# Fitting a minibinder to MoaE, substitution by substitution

This site poses a problem of mixed chemistry. Tryptophan, tyrosine and proline offer nonpolar surface, but close by lie arginines, lysines and glutamates, so a binder must cover greasy patches while accommodating charges of both signs. The target is MoaE from Methanothrix, a subunit of molybdopterin synthase, and the binder is an 87-residue miniprotein.

Target sequence: MISDSEIDLEEILGRSINPDYGAVVAFIGVVRADPGVLGMEVEAYDEAALEELKRIKEEAIARFGLSFVDVVHRKGRLLLGEVIVAVVCASSHRKEAFQACEYVIDELKRRVPMWKKELTEEGGRWVKGDA

Starting binder: SEDRAEREERMLESILEGADDEVLLGLAFWLIQAHEFEDDPEVRKFFADYIRKALEKISPEKRREFLENTEVVEDPDSGEPTYRIKR

Predicted complex (target, then binder):
Amino acid sequence: MISDSEIDLEEILGRSINPDYGAVVAFIGVVRADPGVLGMEVEAYDEAALEELKRIKEEAIARFGLSFVDVVHRKGRLLLGEVIVAVVCASSHRKEAFQACEYVIDELKRRVPMWKKELTEEGGRWVKGDA
Amino acid sequence: SEDRAEREERMLESILEGADDEVLLGLAFWLIQAHEFEDDPEVRKFFADYIRKALEKISPEKRREFLENTEVVEDPDSGEPTYRIKR
């Protein structure tokens, strides 16, 4: 999901906890307070980004045997410390959940057409996506 | 794989066809990242070609913004010129 609303961590983590799922691994990316940074602006080509996210989740399920996977990425303007991305994976065994979470993060960074500016006193500064 | 490469080409062509200046600028910056993280030299060249395609369609104003925020570097695998985001 690509959302212009604040990510509700309790909601996404709550959906991942189920007696049928197993071990849960989550990655939470936040807007860092690097020197000079006041915030972040995130944009995406929504249709292509959603399609790639769907494919990445399907691949992760098939490759690692996941019981649950969800990805929520923010777009729009974010303040320092706001959650920019949450990746949650659950599997019967913790090894597969860790591997899947890493896979999803790496593929998201590589394949999903999203671009970011850090907001500074001097204006926007283009940056690589490194969630 | 070949299915992924064909899908990525269709995605990029669709964006290029429908995008305004702001989207083309964002696409160009995203393609720098896609190029950097790609291991396959043919796919790296493919992404580099699409950066050039986006820059050809973009307005002179947005092209200047791109060039002011990037520098030309040599791709370590191919030796071909490409772009890197300035810090």
């Amino acid at each position: 999901m690509i959302s212009d609303s604040e990510i509700d961590l309790e909601e996404i983590l709550g959906r991942s906890i189920n007696p049928d799922y197993g071990a849960v691994v989550a990655f939470i990316g936040v807007v860092r307070a690097d020197p000079g940074v006041l915030g972040m602006e995130v944009e995406a080509y929504d249709e292509a980004a959603l399609e790639e996210l769907k494919r990445i989740k399907e691949e992760a399920i098939a490759r690692f045997g996941l019981s649950f996977v969800d990805v929520v990425h923010r777009k729009g303007r974010l303040l320092l410390g706001e959650v920019i991305v949450a990746v949650v994976c659950a599997s019967s065994h913790r090894k597969e959940a860790f591997q899947a979470c890493e896979y999803v993060i790496d593929e998201l960074k590589r394949r999903v057409p999203m671009w970011k500016k850090e907001l500074t006193e001097e204006g926007g500064r283009w940056v690589k996506g490194d969630a | 794989s070949e299915d992924r490469a064909e899908r990525e080409e269709r995605m990029l062509e669709s964006i290029l066809e429908g995008a305004d200046d702001e989207v083309l600028l964002g696409l160009a910056f995203w393609l720098i990242q896609a190029h950097e993280f790609e291991d396959d030299p043919e796919v790296r060249k493919f992404f580099a070609d699409y950066i050039r395609k986006a820059l050809e369609k973009i307005s002179p104003e947005k092209r200047r913004e791109f060039l002011e925020n990037t520098e030309v570097v040599e791709d370590p695998d191919s030796g071909e010129p490409t772009y890197r985001i300035k810090r």

All structures and binding outcomes here are predictions, with no laboratory measurement behind them.

At the start, binder helix 1 lies against target Tyr45, Ala48, Glu52 and Arg55, while helix 2 sets Trp30 against target Pro113 and Phe29 against target Trp126. Each variant is built from, and compared with, the best design so far, called the parent. Substitutions always refer to the binder.

## 1. Ala19Gly, Gln33Asn and Leu67Glu

Let's talk about Ala19Gly, Gln33Asn and Leu67Glu, which together are predicted to help binding. On binder helix 2, Gln33 hydrogen-bonds to the backbone of target Lys109 and Gly129. The shorter Asn33 keeps the Gly129 bond and rests against target Lys128. In a binder loop, Gly19 grazes target Tyr45, while position 67 on helix 4 makes no lasting contact either way.

The shorter amide may fit better, but no substitution is tested alone. All three enter the new parent.

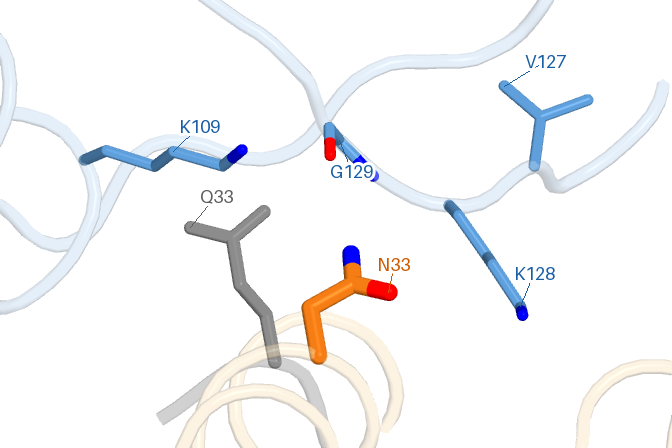
Gln33Asn near target Lys109, Lys128 and Gly129, with the old side chain gray, the new one orange and target residues blue. These views use one predicted model apiece and draw its polar contacts as dashes; a bond that most other predictions lack is treated as absent in the text.

## 2. Leu27Trp and Asn33Gln

Pairing Leu27Trp with Asn33Gln is computed to be highly unfavorable for binding. The variant cannot be placed reliably, so its contacts are unknown. In the parent, Leu27 on helix 2 only brushes target Trp115. Since glutamine at 33 is accommodated in the starting design, the bulky tryptophan is the likelier culprit. The parent stays.

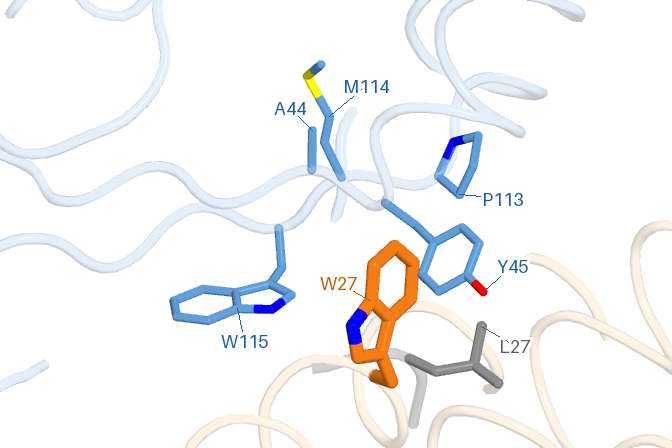
Leu27Trp beside target Tyr45, Pro113 and Trp115.

## 3. Phe37Trp and Asn69Ile

Phe37Trp and Asn69Ile in the binder greatly weaken predicted binding. On helix 2, Trp37 keeps phenylalanine's contact with target Lys109 and adds target Arg110. On helix 4, however, Ile69 hardly reaches target Trp126, against which Asn69 sits, and binder Glu65 loses its hydrogen bond to that tryptophan. Helix 1 also sheds some packing. These losses may outweigh the larger ring's reach, and neither substitution is kept.

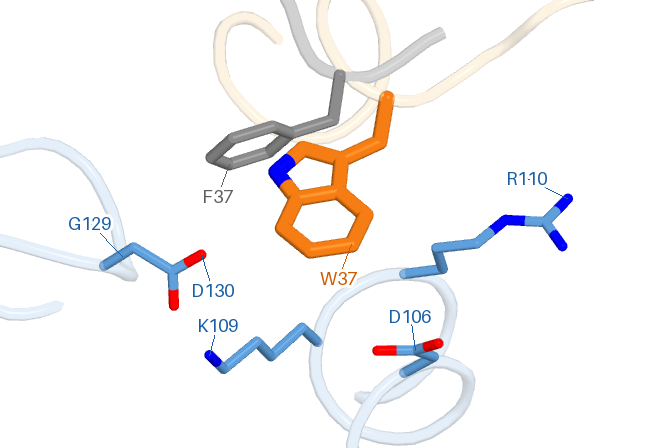
Phe37Trp beside target Lys109 and Arg110.

## 4. Met11Leu and Glu36Thr

After Met11Leu and Glu36Thr, the expected affinity is much lower. Met11 on binder helix 1 spans target Ala48, Glu52 and Pro113, whereas the branched leucine meets target Tyr45 and Ala48. On helix 2, Glu36 forms a salt bridge with target Lys128 that short, neutral threonine cannot replace. Either loss could matter, and both substitutions are dropped.

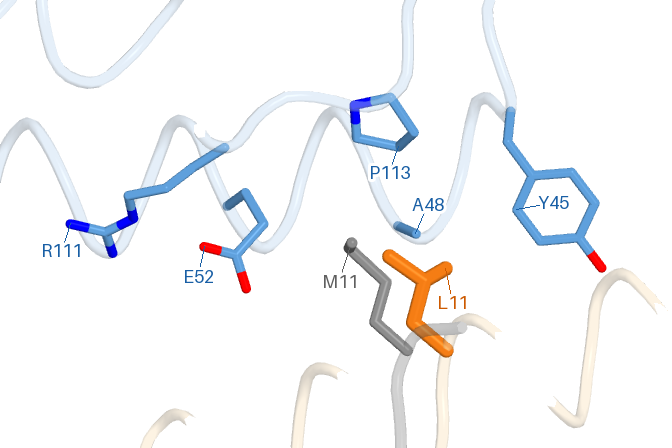
Met11Leu among target Tyr45, Ala48, Glu52 and Pro113.

## 5. Phe29Leu

Consider Phe29Leu alone, which is predicted to hurt binding severely. In the parent, this helix 2 ring lies against target Trp126; with leucine, no dependable binding arrangement emerges. Leucine is also hydrophobic, so the position probably needs the size or flat face of the ring. Phe29 stays.

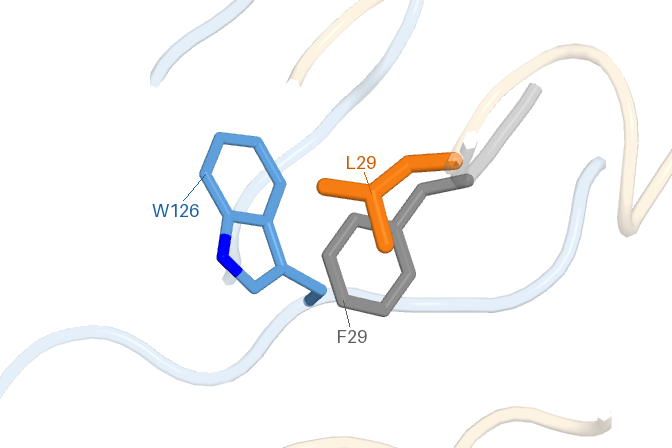
Phe29Leu next to target Trp126.

## 6. Gly19Met, Phe29Leu and Ile85Val

For modelled binding, Gly19Met, Phe29Leu and Ile85Val are strongly unfavorable. In the parent, these positions meet target Tyr45 (lightly), Trp126 and Val127, respectively, but the variant's placement is uncertain. Phe29Leu is damaging enough alone to account for this. Neither the larger loop residue at 19 nor the smaller strand residue at 85 rescues it, and the parent stands.

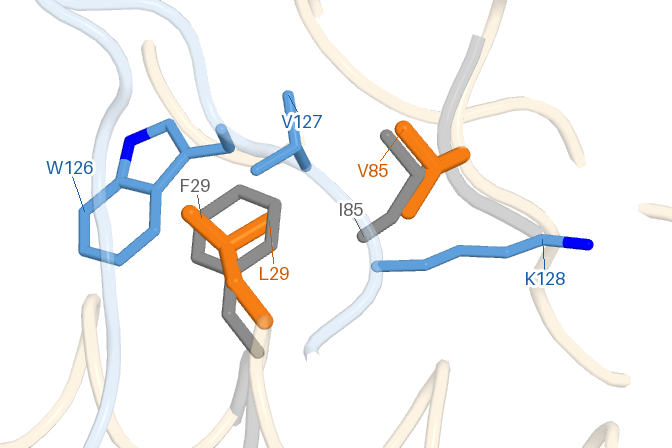
Ile85Val and Phe29Leu, overlaid on the parent's pose, near target Trp126, Val127 and Lys128.

## 7. Arg7Tyr

Arg7Tyr in binder helix 1 weakens predicted binding. Arg7 has mixed surroundings: it forms a salt bridge with target Glu52 but sits near the positive target Arg55 and Arg111. Tyrosine lies against target Glu51, Glu52 and Arg55 without pairing charges. Elsewhere, binder Trp30 loses target Trp115, and binder Ile85 loses target Val127. Relief from repulsion apparently fails to repay these losses, so tyrosine is not kept.

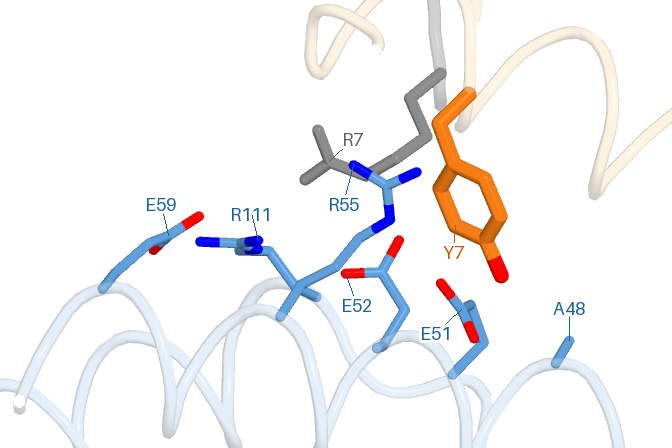
Arg7Tyr among target Glu51, Glu52, Arg55 and Arg111.

## 8. Arg7Glu and Gly18Arg

After Arg7Glu and Gly18Arg, both on helix 1, the computed affinity is about the same. Glu7 gives up the bridge to target Glu52 and only skims target Arg55, while Arg18 makes glancing contact with target Tyr45 and Glu47. Lost attraction and lost repulsion may roughly cancel. The parent is retained.

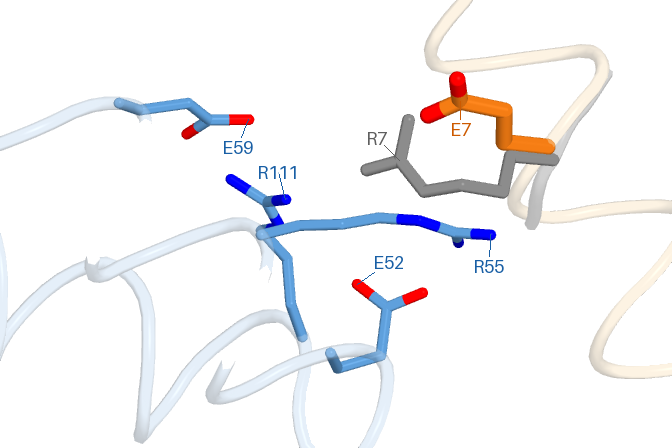
Arg7Glu near target Glu52, Arg55 and Arg111.

## 9. Arg87Gln

Now take Arg87Gln, which is predicted to help binding. At the binder's C-terminus, arginine has no stable target contact, and glutamine just grazes target Lys128. Binder Ile85 now rests on that lysine, and binder Asn33 gains a hydrogen bond to the backbone of target Val127, although salt bridges to target Lys128 and Arg110 are lost.

Removing positive charge near a basic stretch of the target may help, but the contacts give no clear explanation. This variant becomes the parent.

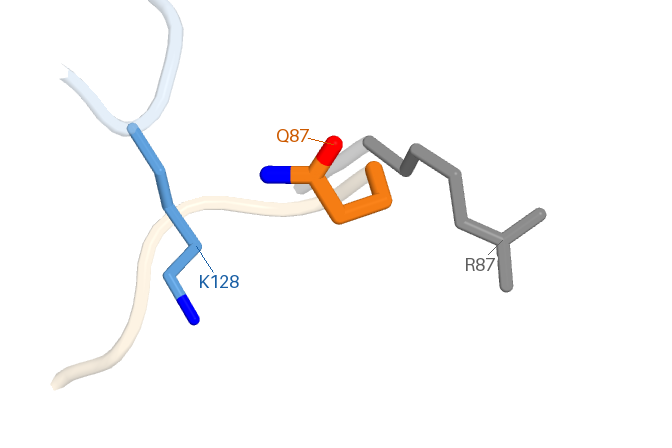
Arg87Gln near target Lys128.

## 10. Arg7Ile and Phe37Leu

Arg7Ile with Phe37Leu is favorable for predicted binding. Ile7 still leans on target Arg55 but brings no repelling charge. Nearby, binder Glu2 now pairs with target Arg55, and binder Arg4 switches from target Glu107 to Glu52. Leu37 settles against target Arg110, whereas Phe37 has no lasting contact in this parent.

Aliphatic side chains plausibly suit the hydrocarbon stems of these arginines, though their separate contributions are unknown. Both pass into the new parent.

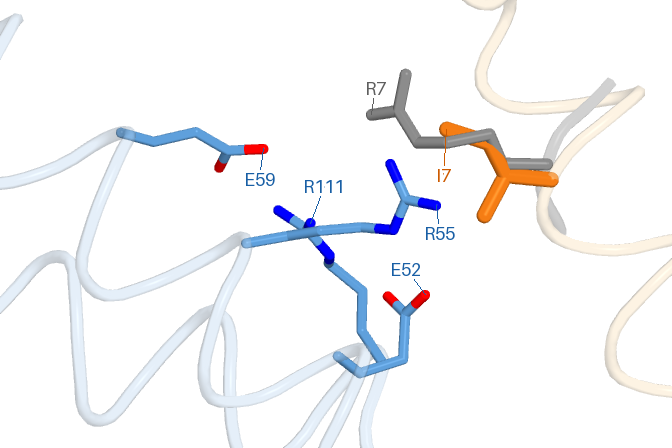
Arg7Ile beside target Glu52, Arg55 and Arg111.

## 11. Ser14Lys and Leu37Ala

Ser14Lys and Leu37Ala in the binder leave modelled binding roughly as it is. On helix 1, Ser14 only brushes target Tyr45, while Lys14 forms salt bridges with target Glu47 and Glu51. Ala37 loses the contact with target Arg110. Gain and loss may balance, or both may be small, as exposed salt bridges often contribute little. Neither substitution is adopted.

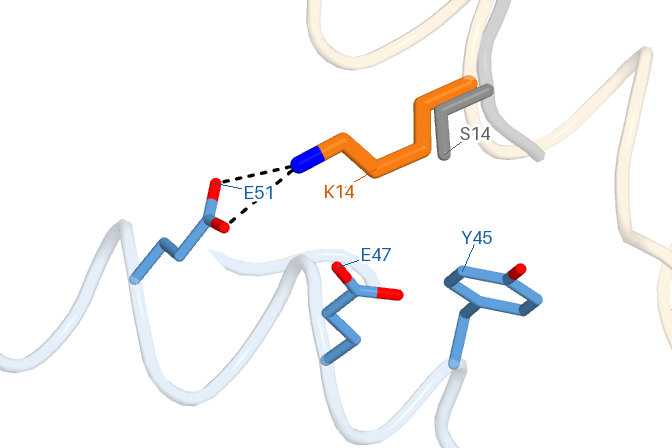
Ser14Lys near target Tyr45, Glu47 and Glu51.

## 12. Ile7Arg, Leu31Met and Leu37Ala

After Ile7Arg, Leu31Met and Leu37Ala, the predicted affinity is lower. Arg7 takes over target Glu52 from binder Arg4 and again approaches target Arg55 and Arg111, while binder Glu2 loses its salt bridge. On helix 2, Ala37 falls short of target Arg110, and position 31 has no steady partner before or after. Renewed repulsion is a plausible cause, and the parent stays.

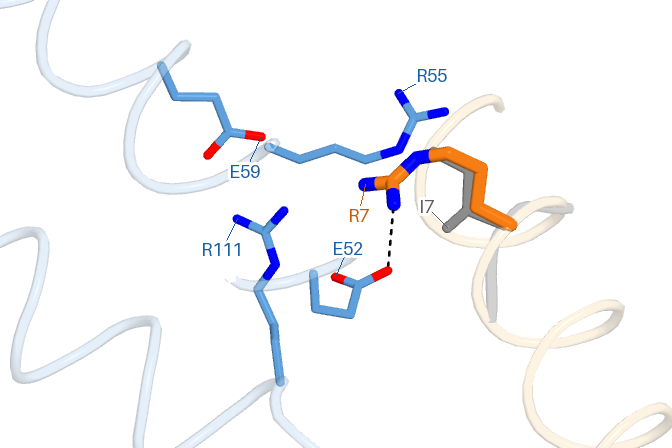
Ile7Arg among target Glu52, Arg55 and Arg111.

## 13. Ile7Arg, Gly18Lys and Ala28Met

Let's look at Ile7Arg, Gly18Lys and Ala28Met, which are expected to hurt binding. Lys18, like glycine, only skims target Tyr45, and position 28 on helix 2 remains without a stable contact. Arg7 again replaces binder Arg4 at target Glu52, close to the target's arginines, and binder Val23 loses target Trp115. A second setback involving Arg7 points toward that residue without isolating it. Nothing is carried forward.

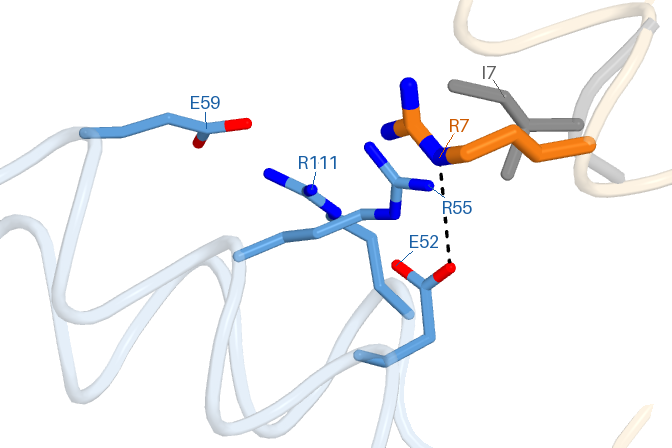
Ile7Arg with target Glu52, Arg55, Glu59 and Arg111.

## 14. Gly26Gln, Phe29Arg and Asn69Ser

Together, Gly26Gln, Phe29Arg and Asn69Ser are computed to be very unfavorable for binding. No trustworthy complex results. In the parent, all three positions border target Trp126, and Gly26 on helix 2 also grazes target Trp115. Glutamine may crowd that space, arginine replaces a ring with a charge, and serine offers less surface. Their effects cannot be separated, and all are discarded.

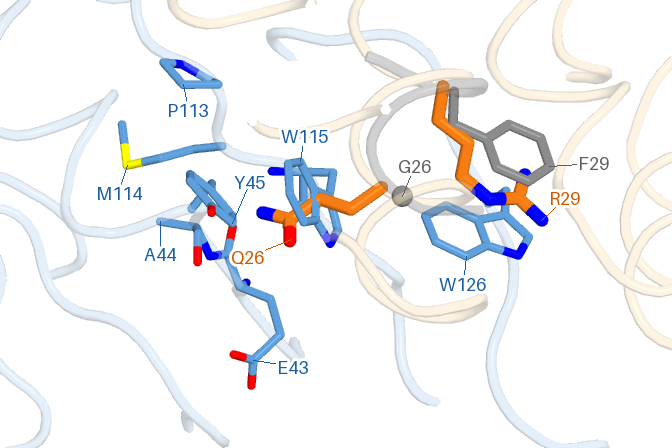
Gly26Gln and Phe29Arg, overlaid on the parent's pose, near target Tyr45, Trp115 and Trp126.

## 15. Arg4Glu and Leu27Met

Arg4Glu and Leu27Met in the binder sharply weaken predicted binding. Despite nearby positive charges, Arg4 on helix 1 bridges to target Glu52 and lies along target Arg111; Glu4 holds no steady contact. Met27, like leucine, scarcely meets target Trp115. Binder Glu2, Ile15 and Val23 also lose contacts. The charge reversal may loosen helix 1, though methionine could contribute. The parent is unchanged.

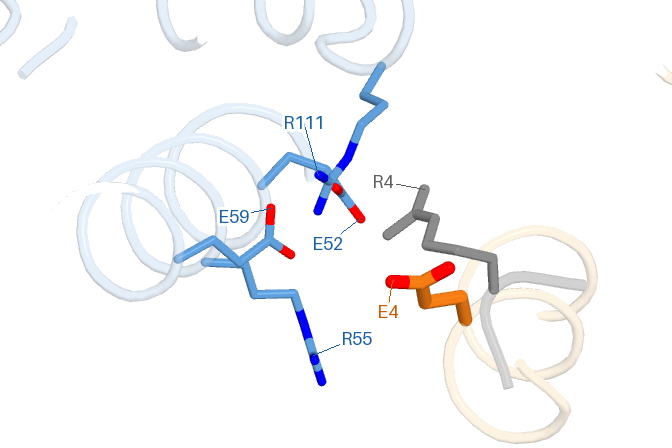
Arg4Glu near target Glu52, Arg55 and Arg111.

## 16. Ser14Val, Leu27Trp and Glu38Gly

After Ser14Val, Leu27Trp and Glu38Gly, the modelled affinity is far lower. The parent's residues only lightly touch target Tyr45, Trp115 and Arg110, respectively, yet the variant finds no reliable placement. Leu27Trp accompanies the same result in variant 2, which suggests too little room for an indole, although glycine could also loosen the loop at 38. The parent is kept.

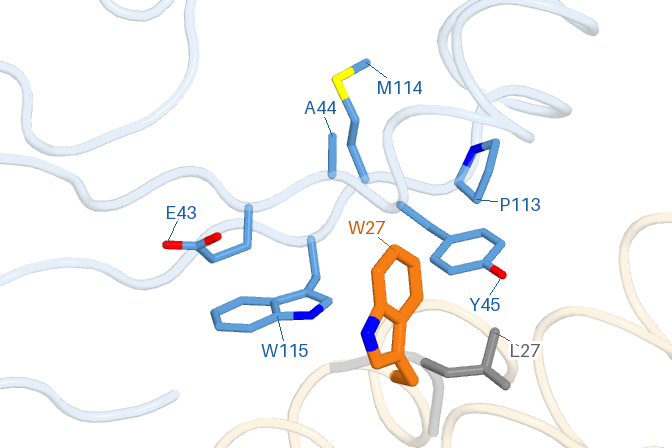
Leu27Trp near target Tyr45, Pro113, Met114 and Trp115.

## What MoaE wants from a binder

The best design overall is variant 10, carrying Arg7Ile, Ala19Gly, Gln33Asn, Phe37Leu, Leu67Glu and Arg87Gln. It is predicted to bind far better than the start, with a confidently modelled interface.

Final binder: SEDRAEIEERMLESILEGGDDEVLLGLAFWLINAHELEDDPEVRKFFADYIRKALEKISPEKRREFEENTEVVEDPDSGEPTYRIKQ

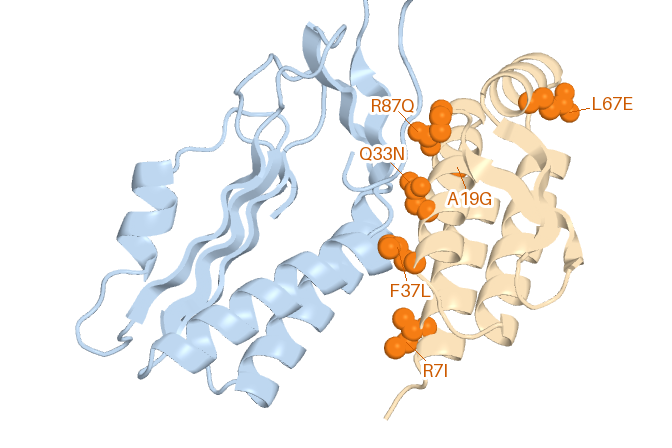
The final complex, with the target pale blue, the binder pale orange and side chains that differ from the start as orange spheres.

The predictions favor an aromatic center, with binder Phe29 against target Trp126, supported by binder Leu25, Glu65 and Asn69. Binder Trp30, never varied, covers target Arg111 through Met114, and the flexible binder Met11 reaches target Pro113.

Around this center, they favor aliphatic residues at binder positions 7 and 37 against target arginines, Arg4 paired with target Glu52, a short amide at 33 and an acid at 36 beside target Lys128, and neutral glutamine at 87. Most of these preferences rest on combined substitutions.

They disfavor losing the ring at binder position 29 and, less certainly, tryptophan at 27 or a return to arginine at 7. Added contacts alone do not ensure better predicted binding, especially when existing ones are lost in exchange.